# Walking through an antibody interface with a DUF2000 protein

The starting design is an antibody Fv, modelled against a DUF2000 domain-containing protein from Actinomycetes.

Target sequence: MQTKVALVLREDLPTAHAANTSAVLALSLGGRIGDSVGRDGEDASGGVHPGLNTHPIPVLTASAQELHLLLERARTTEGVQFVSLTETARRARDYEDYLTDLKATGAEELEYLGVIVHGPRSSVSRLTRRFSLL

Starting design: VH: EVQLLESGGGLVQPGGSLRLTCATSGFDISKTTMSWVRQAPGKGLEWVSSYSGDDDSKYYADSVKGRFTISRDNSKSTLSLHMNSLRAEDSALYFCAKSLPGLLFPMGFDSWGQGTLVTVSS VL: DIQMTQSPSTLSASVGDRVTITCRASQSISYSLAWYQQKPGKAPKLLIYTADTLYSGVPSRFSGSGSGTEFTLTISSLQPDDFATYYCQHYTSYPYTFGQGTKVEIK

Backbone model:
């Protein structure tokens, strides 16, 4: 209730990349925050459904430059966590190659595909209110 | 050293069936996205079908959907394509191809067999 | 479905020439593009993946560039071994599609 999640994708992604980026970022964030999954449910036939994420996740769009600025602001905003995905990850053959390539890439050279943020509701809203829904 | 070897091509009448097999070695087929790509005589390359290494999902080009079935036998390291209701436009050299692995998605085809020829004629 | 269009269809060149082949996607594929070389009677060989990454063992005279919808394969100084047909291919999502090919011939 006091916190908010928002997902911001680069505006020009192919549909498959937007879907994959969203899934990767949401899963990565889920591993970093606690209390994100609700109780299991049961349908009318007695079938068990594993619990779902309880945070609303608006999906927004931004330009490549706006994603850079979002990350700069998020890094300096108290209580905000984030995960980012870059073309460096999409181009990599495995995780070790990703880490190697990332280390060789300067901050101004990074091409962000998306960012997910979590933190105090007011902070996340302030960081993301200028972006349009997908 | 990755090796891919296709077999099972031949001459068949329209409406007939064939089973293509790709024998593989030098990599773990159970973790690898595998594909069939065909080339009609004097024509370009056409993707036909893929078998996902991660989750056993199967994908088909619209031109073959409902007629072709891709399958994988991990214990024998083989990929198969069962082709039914064959048409003249299915005549082609059929290649087996292996995707280059990617962190997020499989990437381009880094290894190819030499192909097996399928001729559909009345 | 994403269509890939190559130009030119045929290109005549001499050994030593700089050769440029263009590939256009009908919608953005970001960097998810591969280039292949195919010689008559042979299987295709991967040259470049991720639009501009040279595959292992491919001579450095080959290079790729572009992103989004416009891509280029360049051969900086054409060699006798480079006379072949070249294909681009996207791997963004299924179905995968290839360009129609560019045949590079001896002038």
């Amino acid at each position: 209730m006091q916190t908010k999640v928002a997902l911001v994708l680069r505006e020009d992604l192919p549909t498959a990349h937007a879907a994959n980026t969203s899934a990767v970022l949401a899963l990565s964030l889920g591993g970093r925050i606690g209390d994100s999954v609700g109780r299991d449910g049961e349908d009318a036939s007695g079938g068990v459904h594993p619990g779902l994420n309880t945070h609303p996740i608006p999906v927004l769009t931004a330009s490549a430059q706006e994603l850079h600025l979002l990350l700069e602001r998020a890094r300096t905003t108290e209580g905000v966590q984030f995960v980012s995905l870059t073309e460096t990850a999409r181009r990599a053959r495995d995780y070790e190659d990703y880490l190697t390539d990332l280390k060789a890439t300067g901050a101004e050279e990074l091409e962000y595909l998306g960012v997910i943020v979590h933190g105090p509701r007011s902070s996340v809203s302030r960081l993301t209110r200028r972006f349009s829904l997908l | 050293e990755v090796q891919l070897l296709e077999s099972g091509g031949g001459l068949v009448q329209p409406g007939g069936s064939l089973r293509l097999t790709c024998a593989t070695s030098g990599f773990d087929i159970s973790k690898t996205t595998m594909s069939w790509v065909r080339q009609a005589p004097g024509k370009g390359l056409e993707w036909v079908s893929s078998y996902s290494g991660d989750d056993d999902s199967k994908y088909y080009a619209d031109s073959v959907k409902g007629r072709f079935t891709i399958s994988r036998d991990n214990s024998k390291s083989t990929l198969s394509l069962h082709m039914n209701s064959l048409r003249a436009e299915d005549s082609a050299l059929y290649f087996c191809a292996k995707s280059l692995p990617g962190l997020l998605f499989p990437m381009g085809f880094d290894s190819w067999g030499q192909g097996t020829l399928v001729t559909v004629s009345s | 479905d994403i269509q890939m269009t190559q130009s030119p269809s045929t290109l005549s060149a001499s050994v030593g020439d700089r050769v440029t082949i263009t590939c256009r996607a009908s919608q953005s594929i970001s960097y998810s593009l591969a280039w292949y070389q195919q010689k008559p009677g042979k299987a295709p060989k991967l040259l470049i993946y991720t639009a501009d990454t040279l595959y292992s063992g491919v001579p450095s005279r080959f290079s790729g560039s572009g992103s989004g919808t416009e891509f280029t394969l360049t051969i900086s100084s054409l060699q006798p071994d480079d006379f072949a047909t070249y294909y681009c291919q996207h791997y963004t999502s299924y179905p995968y599609t290839f360009g129609q090919g560019t045949k590079v011939e001896i002038k």

Numbering is sequential along each chain. Binder residues carry the label VH or VL, and unlabelled residues belong to the target. All structures and outcomes here are a model's predictions, and none comes from an experiment.

CDR-H3 lies across the target, with VH L103 against A89, D94, Y95 and Y98, and VH L104 against L85, A89 and R90. The light chain reaches P14 and H17 on one side and E87, R91, R93 and E111 on the other. Each round edits the current lead, initially this design, and is compared with it.

## Round 1: VL T92->V

VL T92, in CDR-L3, rests against P14 and H17. With valine there, the design ranks higher and becomes the current lead.

Valine keeps those contacts, and VH L103 gains a backbone hydrogen bond with R93. Exchanging a hydroxyl for a methyl preserves the shape and probably suits the proline and histidine rings better.

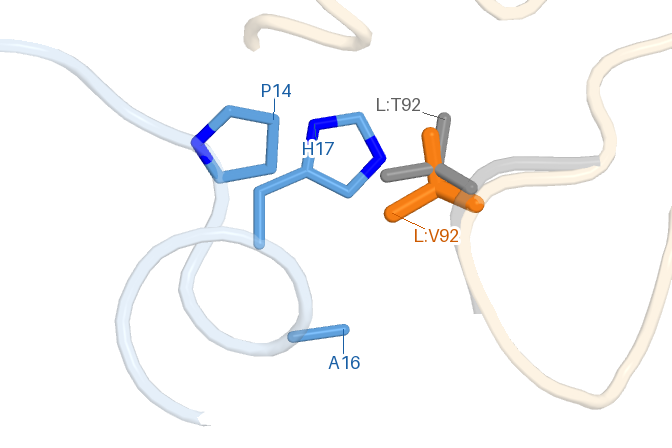
VL T92->V beside P14, A16 and H17, with the old side chain gray, the new one orange and target residues blue. These views use one predicted model apiece and draw its polar contacts as dashes; the text counts only contacts that most of the models share.

## Round 2: VH M107->F

VH M107, in CDR-H3, leans on R93. Phenylalanine makes binding more likely, by the model, and is carried forward.

The ring touches R91 and A92 as well as R93. A broad, rigid face plausibly covers this stretch better than a flexible methionine does.

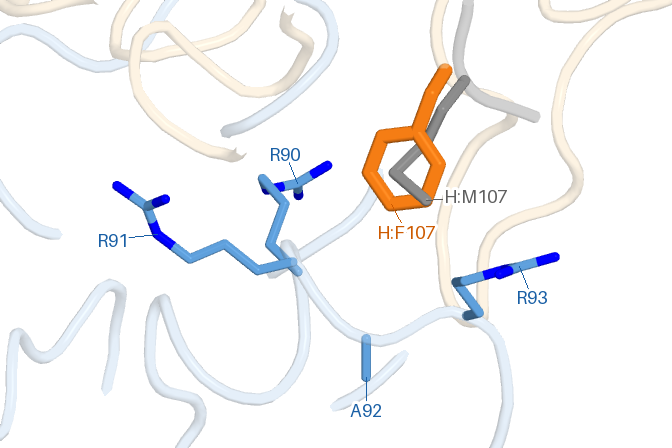
VH M107->F with R90, R91, A92 and R93.

## Round 3: VH P101->T, VL S30->G and VL T53->K

VH P101 grazes R93, VL S30 sits against P14, and VL T53 only brushes R91. Together the replacements are expected to enhance affinity, and all three join the current lead.

VL K53 forms a salt bridge with D101 and a hydrogen bond to the R91 backbone, while VL Y49 regains contact with R93. VH T101 and VL G30 make only glancing contacts. The lysine's charge pairing is an appealing explanation, but this round cannot assign credit to one edit.

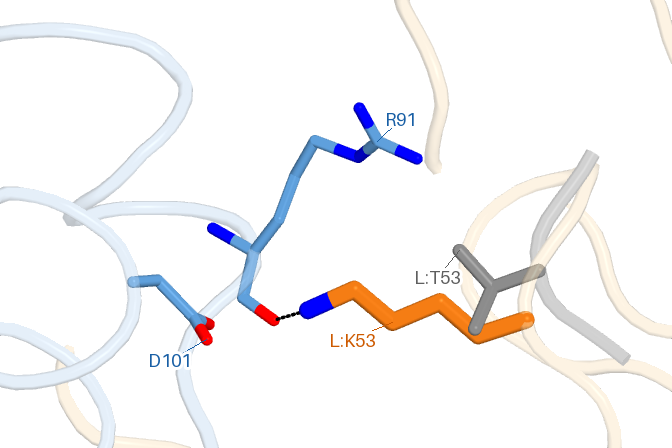
VL T53->K with R91 and D101.

## Round 4: VL D52->Y

VL D52, in CDR-L2, forms a salt bridge with R91. The tyrosine variant ranks far lower and is dropped.

Tyrosine lies against R91 and hydrogen-bonds to it, but the salt bridge goes, as does a backbone hydrogen bond between VL T50 and R91. This arginine appears to need a negatively charged partner.

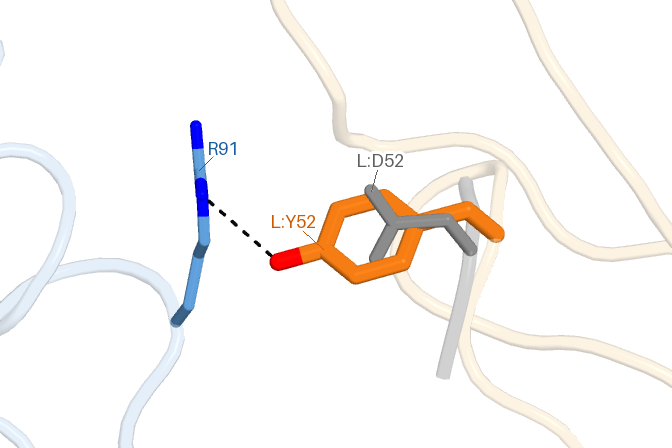
VL D52->Y with R91.

## Round 5: VH K58->T

VH K58, in CDR-H2, has no lasting contact with the target. Threonine leaves the ranking essentially unchanged, so lysine stays.

The new residue is also out of contact, which probably explains the indifference.

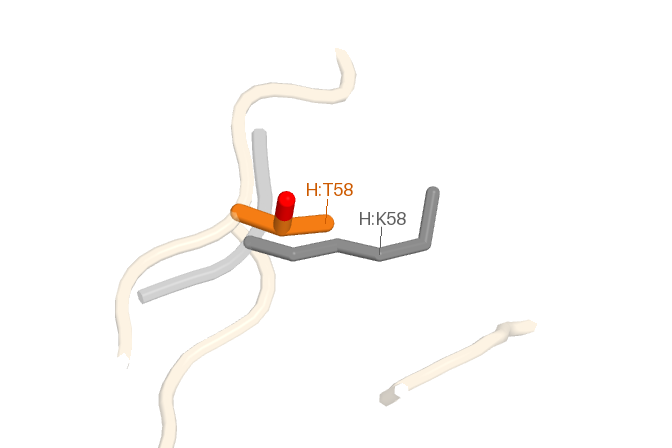
VH K58->T, with no target residue close enough to draw.

## Round 6: VH F105->G

VH F105 touches H17 and N20 in the starting design, but has no stable contact in the current lead. By the model, the glycine variant is more likely to bind, and it takes over as the lead.

Glycine makes no stable contact either, so the contacts do not explain the gain. Less bulk or a freer backbone may help CDR-H3 settle.

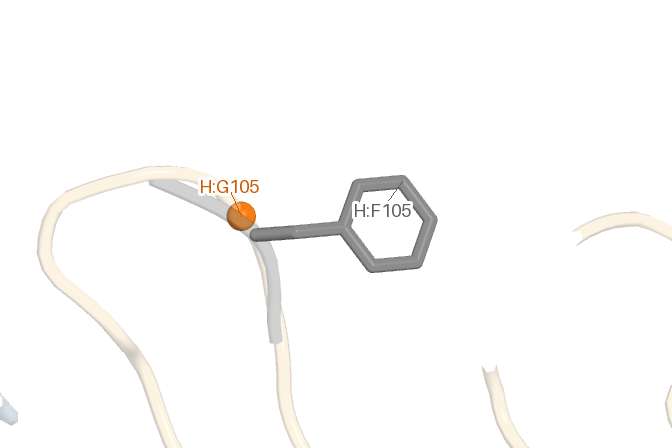
VH F105->G, with no target residue near enough to show.

## Round 7: VH T101->D, VH L103->E and VL S93->L

VH T101 skims R93, and VL S93 skims A16. VH L103 nestles among A89, A92, D94, Y95 and Y98, with backbone hydrogen bonds to A92 and R93. The combination is expected to reduce affinity sharply and is discarded.

VH E103 keeps the backbone bonds and adds a hydrogen bond to the Y95 backbone, but loses A89 and Y98. The other two positions remain peripheral. Putting a charge in a largely nonpolar site beside D94 could be costly, though that edit is not isolated.

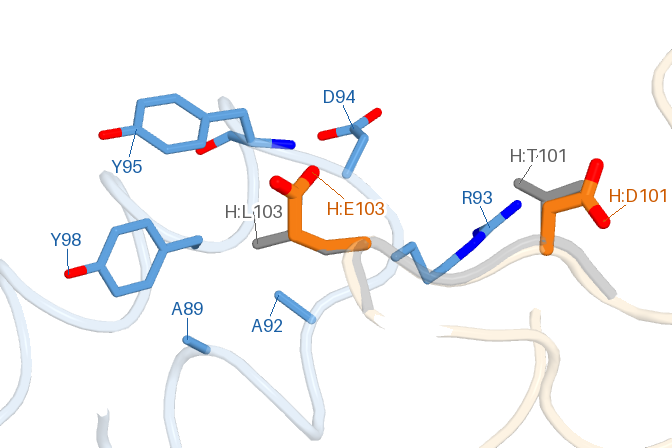
VH L103->E and VH T101->D with A89, A92, R93, D94, Y95 and Y98.

## Round 8: VH T101->V

VH T101 has only its faint contact with R93. Valine ranks about level with it and is not adopted.

The contact stays faint, suggesting that the hydroxyl contributes little.

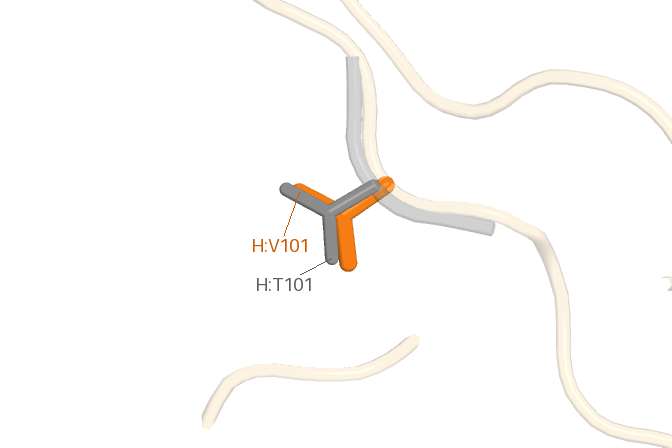
VH T101->V, with no target residue within drawing range.

## Round 9: VH T33->S

VH T33, in CDR-H1, does not consistently touch the target. With serine, the modelled chance of binding is much the same, and the current lead stands.

Serine also stays clear, so the missing methyl presumably had no interface role.

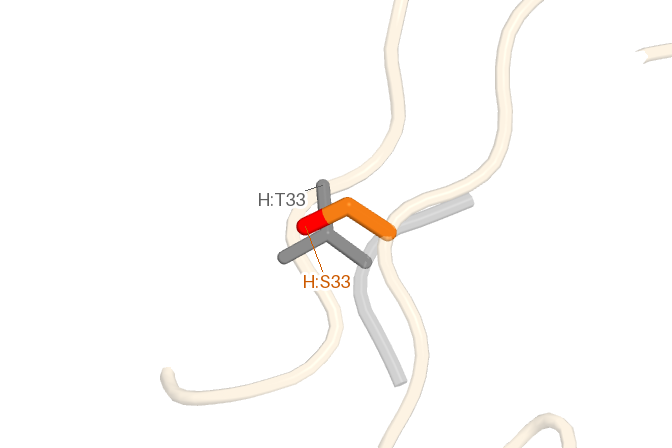
VH T33->S, with no target residue close enough to appear.

## Round 10: VL Y31->V

VL Y31, in CDR-L1, lies against E87, R91 and E111 and hydrogen-bonds to E111. Valine makes the design far less likely to bind, by the model, and is rejected.

It retains only R91, and a new salt bridge between VL K53 and D97 does not compensate. Valine seems too short to reach the glutamates, and it has no hydroxyl to offer them.

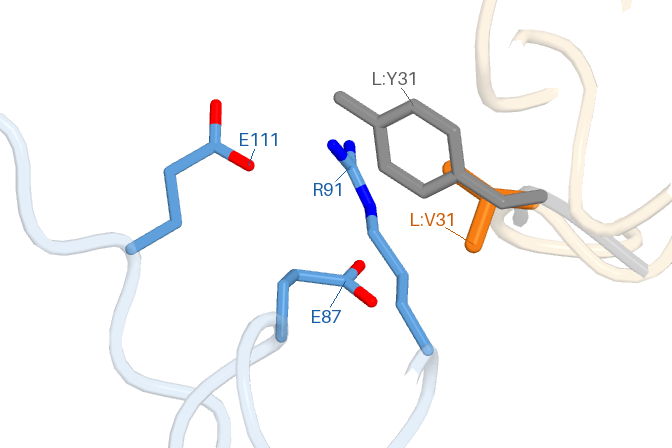
VL Y31->V with E87, R91 and E111.

## Round 11: VH L103->Y

VH L103 occupies the site lined by A89, A92, D94, Y95 and Y98. The ranking holds roughly steady with tyrosine, and leucine remains.

Tyrosine reproduces these contacts and the backbone bonds to A92 and R93. The site apparently accepts an aromatic ring without rewarding the extra size.

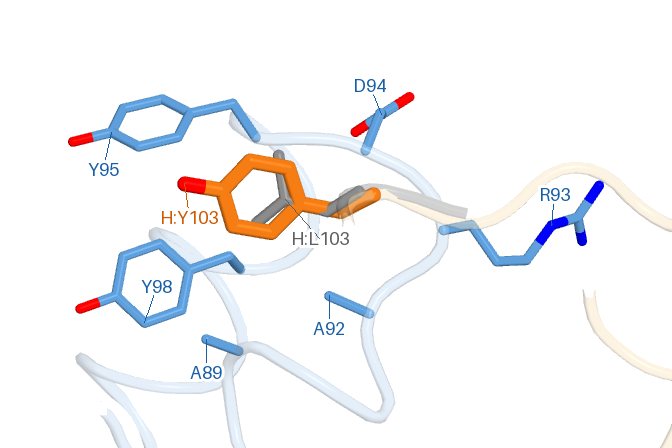
VH L103->Y with A89, A92, R93, D94, Y95 and Y98.

## Round 12: VH L103->I

The same leucine, bonded through its backbone to A92 and R93, now becomes its isomer. This replacement is expected to reduce affinity and is not kept.

Isoleucine loses the packing against A92 and the bond to R93, although VH L100 now touches R93 and VL K53 rests against R91. Unlike leucine and tyrosine, isoleucine branches right next to the backbone, which may hinder its close approach to the target loop.

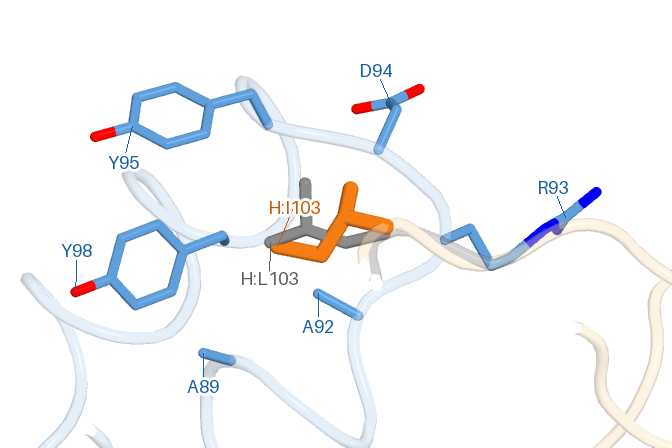
VH L103->I with A89, A92, R93, D94, Y95 and Y98.

## Round 13: VH L104->V

VH L104 contacts V24, L85, A89 and R90, and has a backbone hydrogen bond with N20. Valine ranks lower, leaving the current lead in place.

The N20 bond and R90 contact survive, but V24, L85 and A89 are lost. The shorter side chain probably cannot fill this hydrophobic patch.

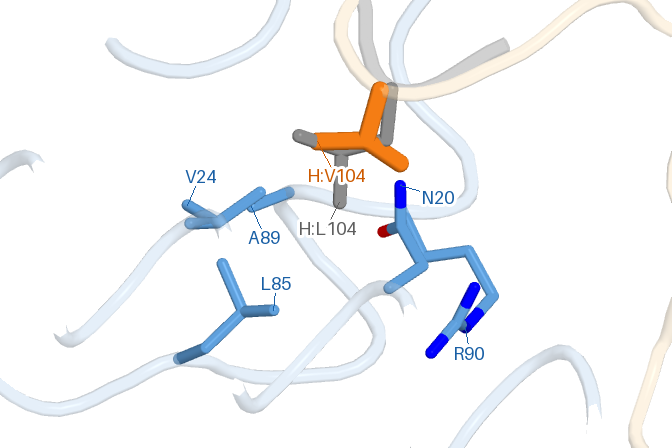
VH L104->V with N20, V24, L85, A89 and R90.

## Round 14: VH L103->P, VL I29->V and VL S32->D

VH L103 fills its site beside A92, VL I29 lightly touches P14 and H17, and VL S32 hydrogen-bonds to H17. With all three replaced, the design ranks far lower and is set aside.

VH P103 touches only R93 and D94, and its backbone bonds vanish. VL V29 stays marginal, VL D32 keeps the H17 bond and adds a salt bridge with R90, and VH L100 meets R93. Proline, lacking a backbone NH, is the likeliest cause, but the effects are not separated.

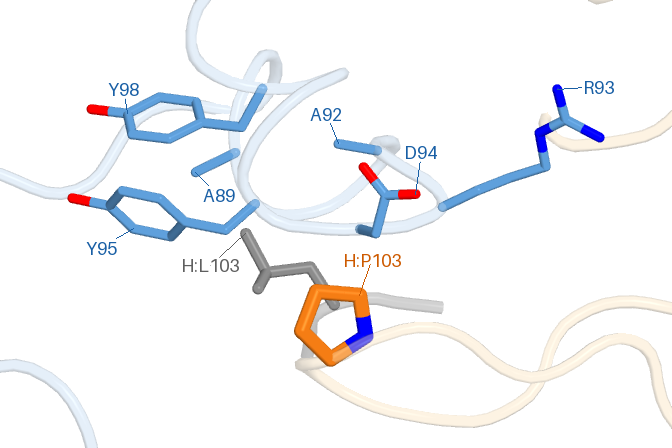
VH L103->P with A89, A92, R93, D94, Y95 and Y98.

## Round 15: VH G102->I, VH F107->L and VL Y31->W

VH G102 grazes A92 and R93, VH F107 covers R91 through R93, and VL Y31 spans E87, R91 and E111. By the model, this variant is much less likely to bind, so none of its edits is retained.

The model cannot place it reliably on the target, leaving no contacts to interpret. Crowding from isoleucine or tryptophan and loss of the phenylalanine ring are all possible causes.

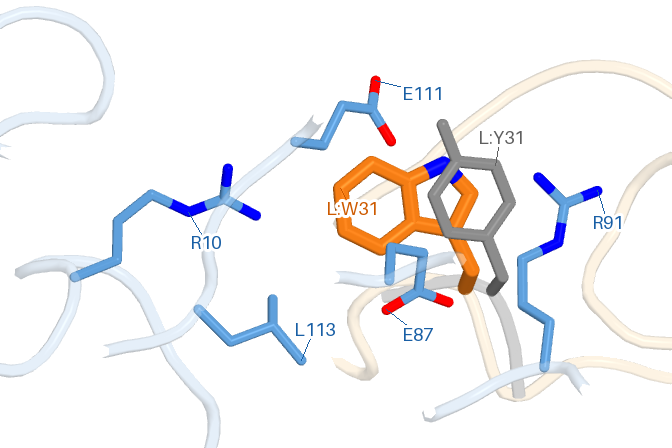
VL Y31->W with R10, E87, R91, E111 and L113.

## Round 16: VH L104->A, VL S28->Y and VL Y31->F

VH L104 fills the patch around V24 and L85, VL S28 brushes D12 and P14, and VL Y31 hydrogen-bonds to E111. A large drop in affinity is expected from these replacements, and the current lead is unchanged.

VH A104 touches only R90 and loses the N20 bond. VL F31 keeps the ring contacts but not the E111 bond. VL Y28 settles against D12 and P14 and hydrogen-bonds to R10. The losses echo rounds 10 and 13 and seem to outweigh the gains, though their shares are unknown.

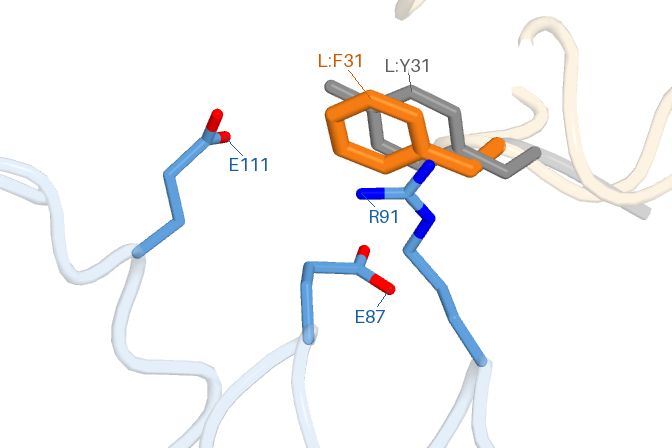
VL Y31->F with E87, R91 and E111.

## The final design

The best design is the one from round 6. It carries VH P101->T, VH F105->G, VH M107->F, VL S30->G, VL T53->K and VL T92->V. It ranks far higher than the start, and the model is confident in its interface.

Final sequence: VH: EVQLLESGGGLVQPGGSLRLTCATSGFDISKTTMSWVRQAPGKGLEWVSSYSGDDDSKYYADSVKGRFTISRDNSKSTLSLHMNSLRAEDSALYFCAKSLTGLLGPFGFDSWGQGTLVTVSS VL: DIQMTQSPSTLSASVGDRVTITCRASQSIGYSLAWYQQKPGKAPKLLIYTADKLYSGVPSRFSGSGSGTEFTLTISSLQPDDFATYYCQHYVSYPYTFGQGTKVEIK

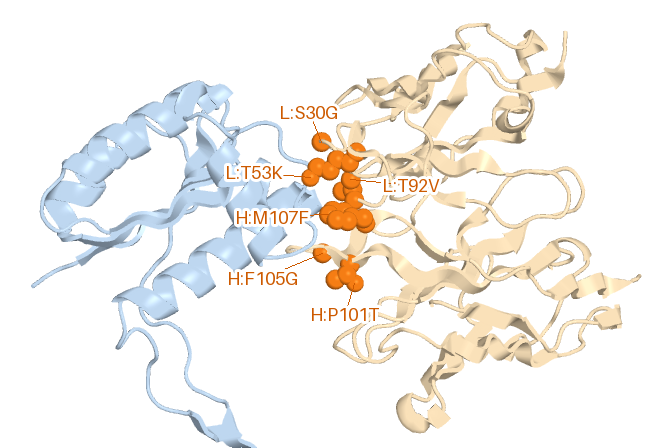
The whole final complex, with the target pale blue, the binder pale orange and side chains that differ from the start as orange spheres.

## What this target wants

The predictions favor a hydrophobic CDR-H3 held close to the target's A89 to Y98 stretch. They call for leucine or tyrosine at VH 103, with backbone bonds to A92 and R93, and leucine's reach at VH 104 toward V24 and L85. Phenylalanine is preferred at VH 107, and glycine at VH 105.

On the light chain, they favor tyrosine at VL 31 facing E87 and E111, aspartate at VL 52 paired with R91, and nonpolar valine at VL 92 against P14 and H17. Lysine at VL 53 complements D101, although its benefit appears only in combination.

They argue against shortening VH 104 or VL 31, branching next to the backbone at VH 103, and trading away the R91 salt bridge. Glutamate and proline at VH 103 also look unfavorable, on the weaker evidence of combined edits.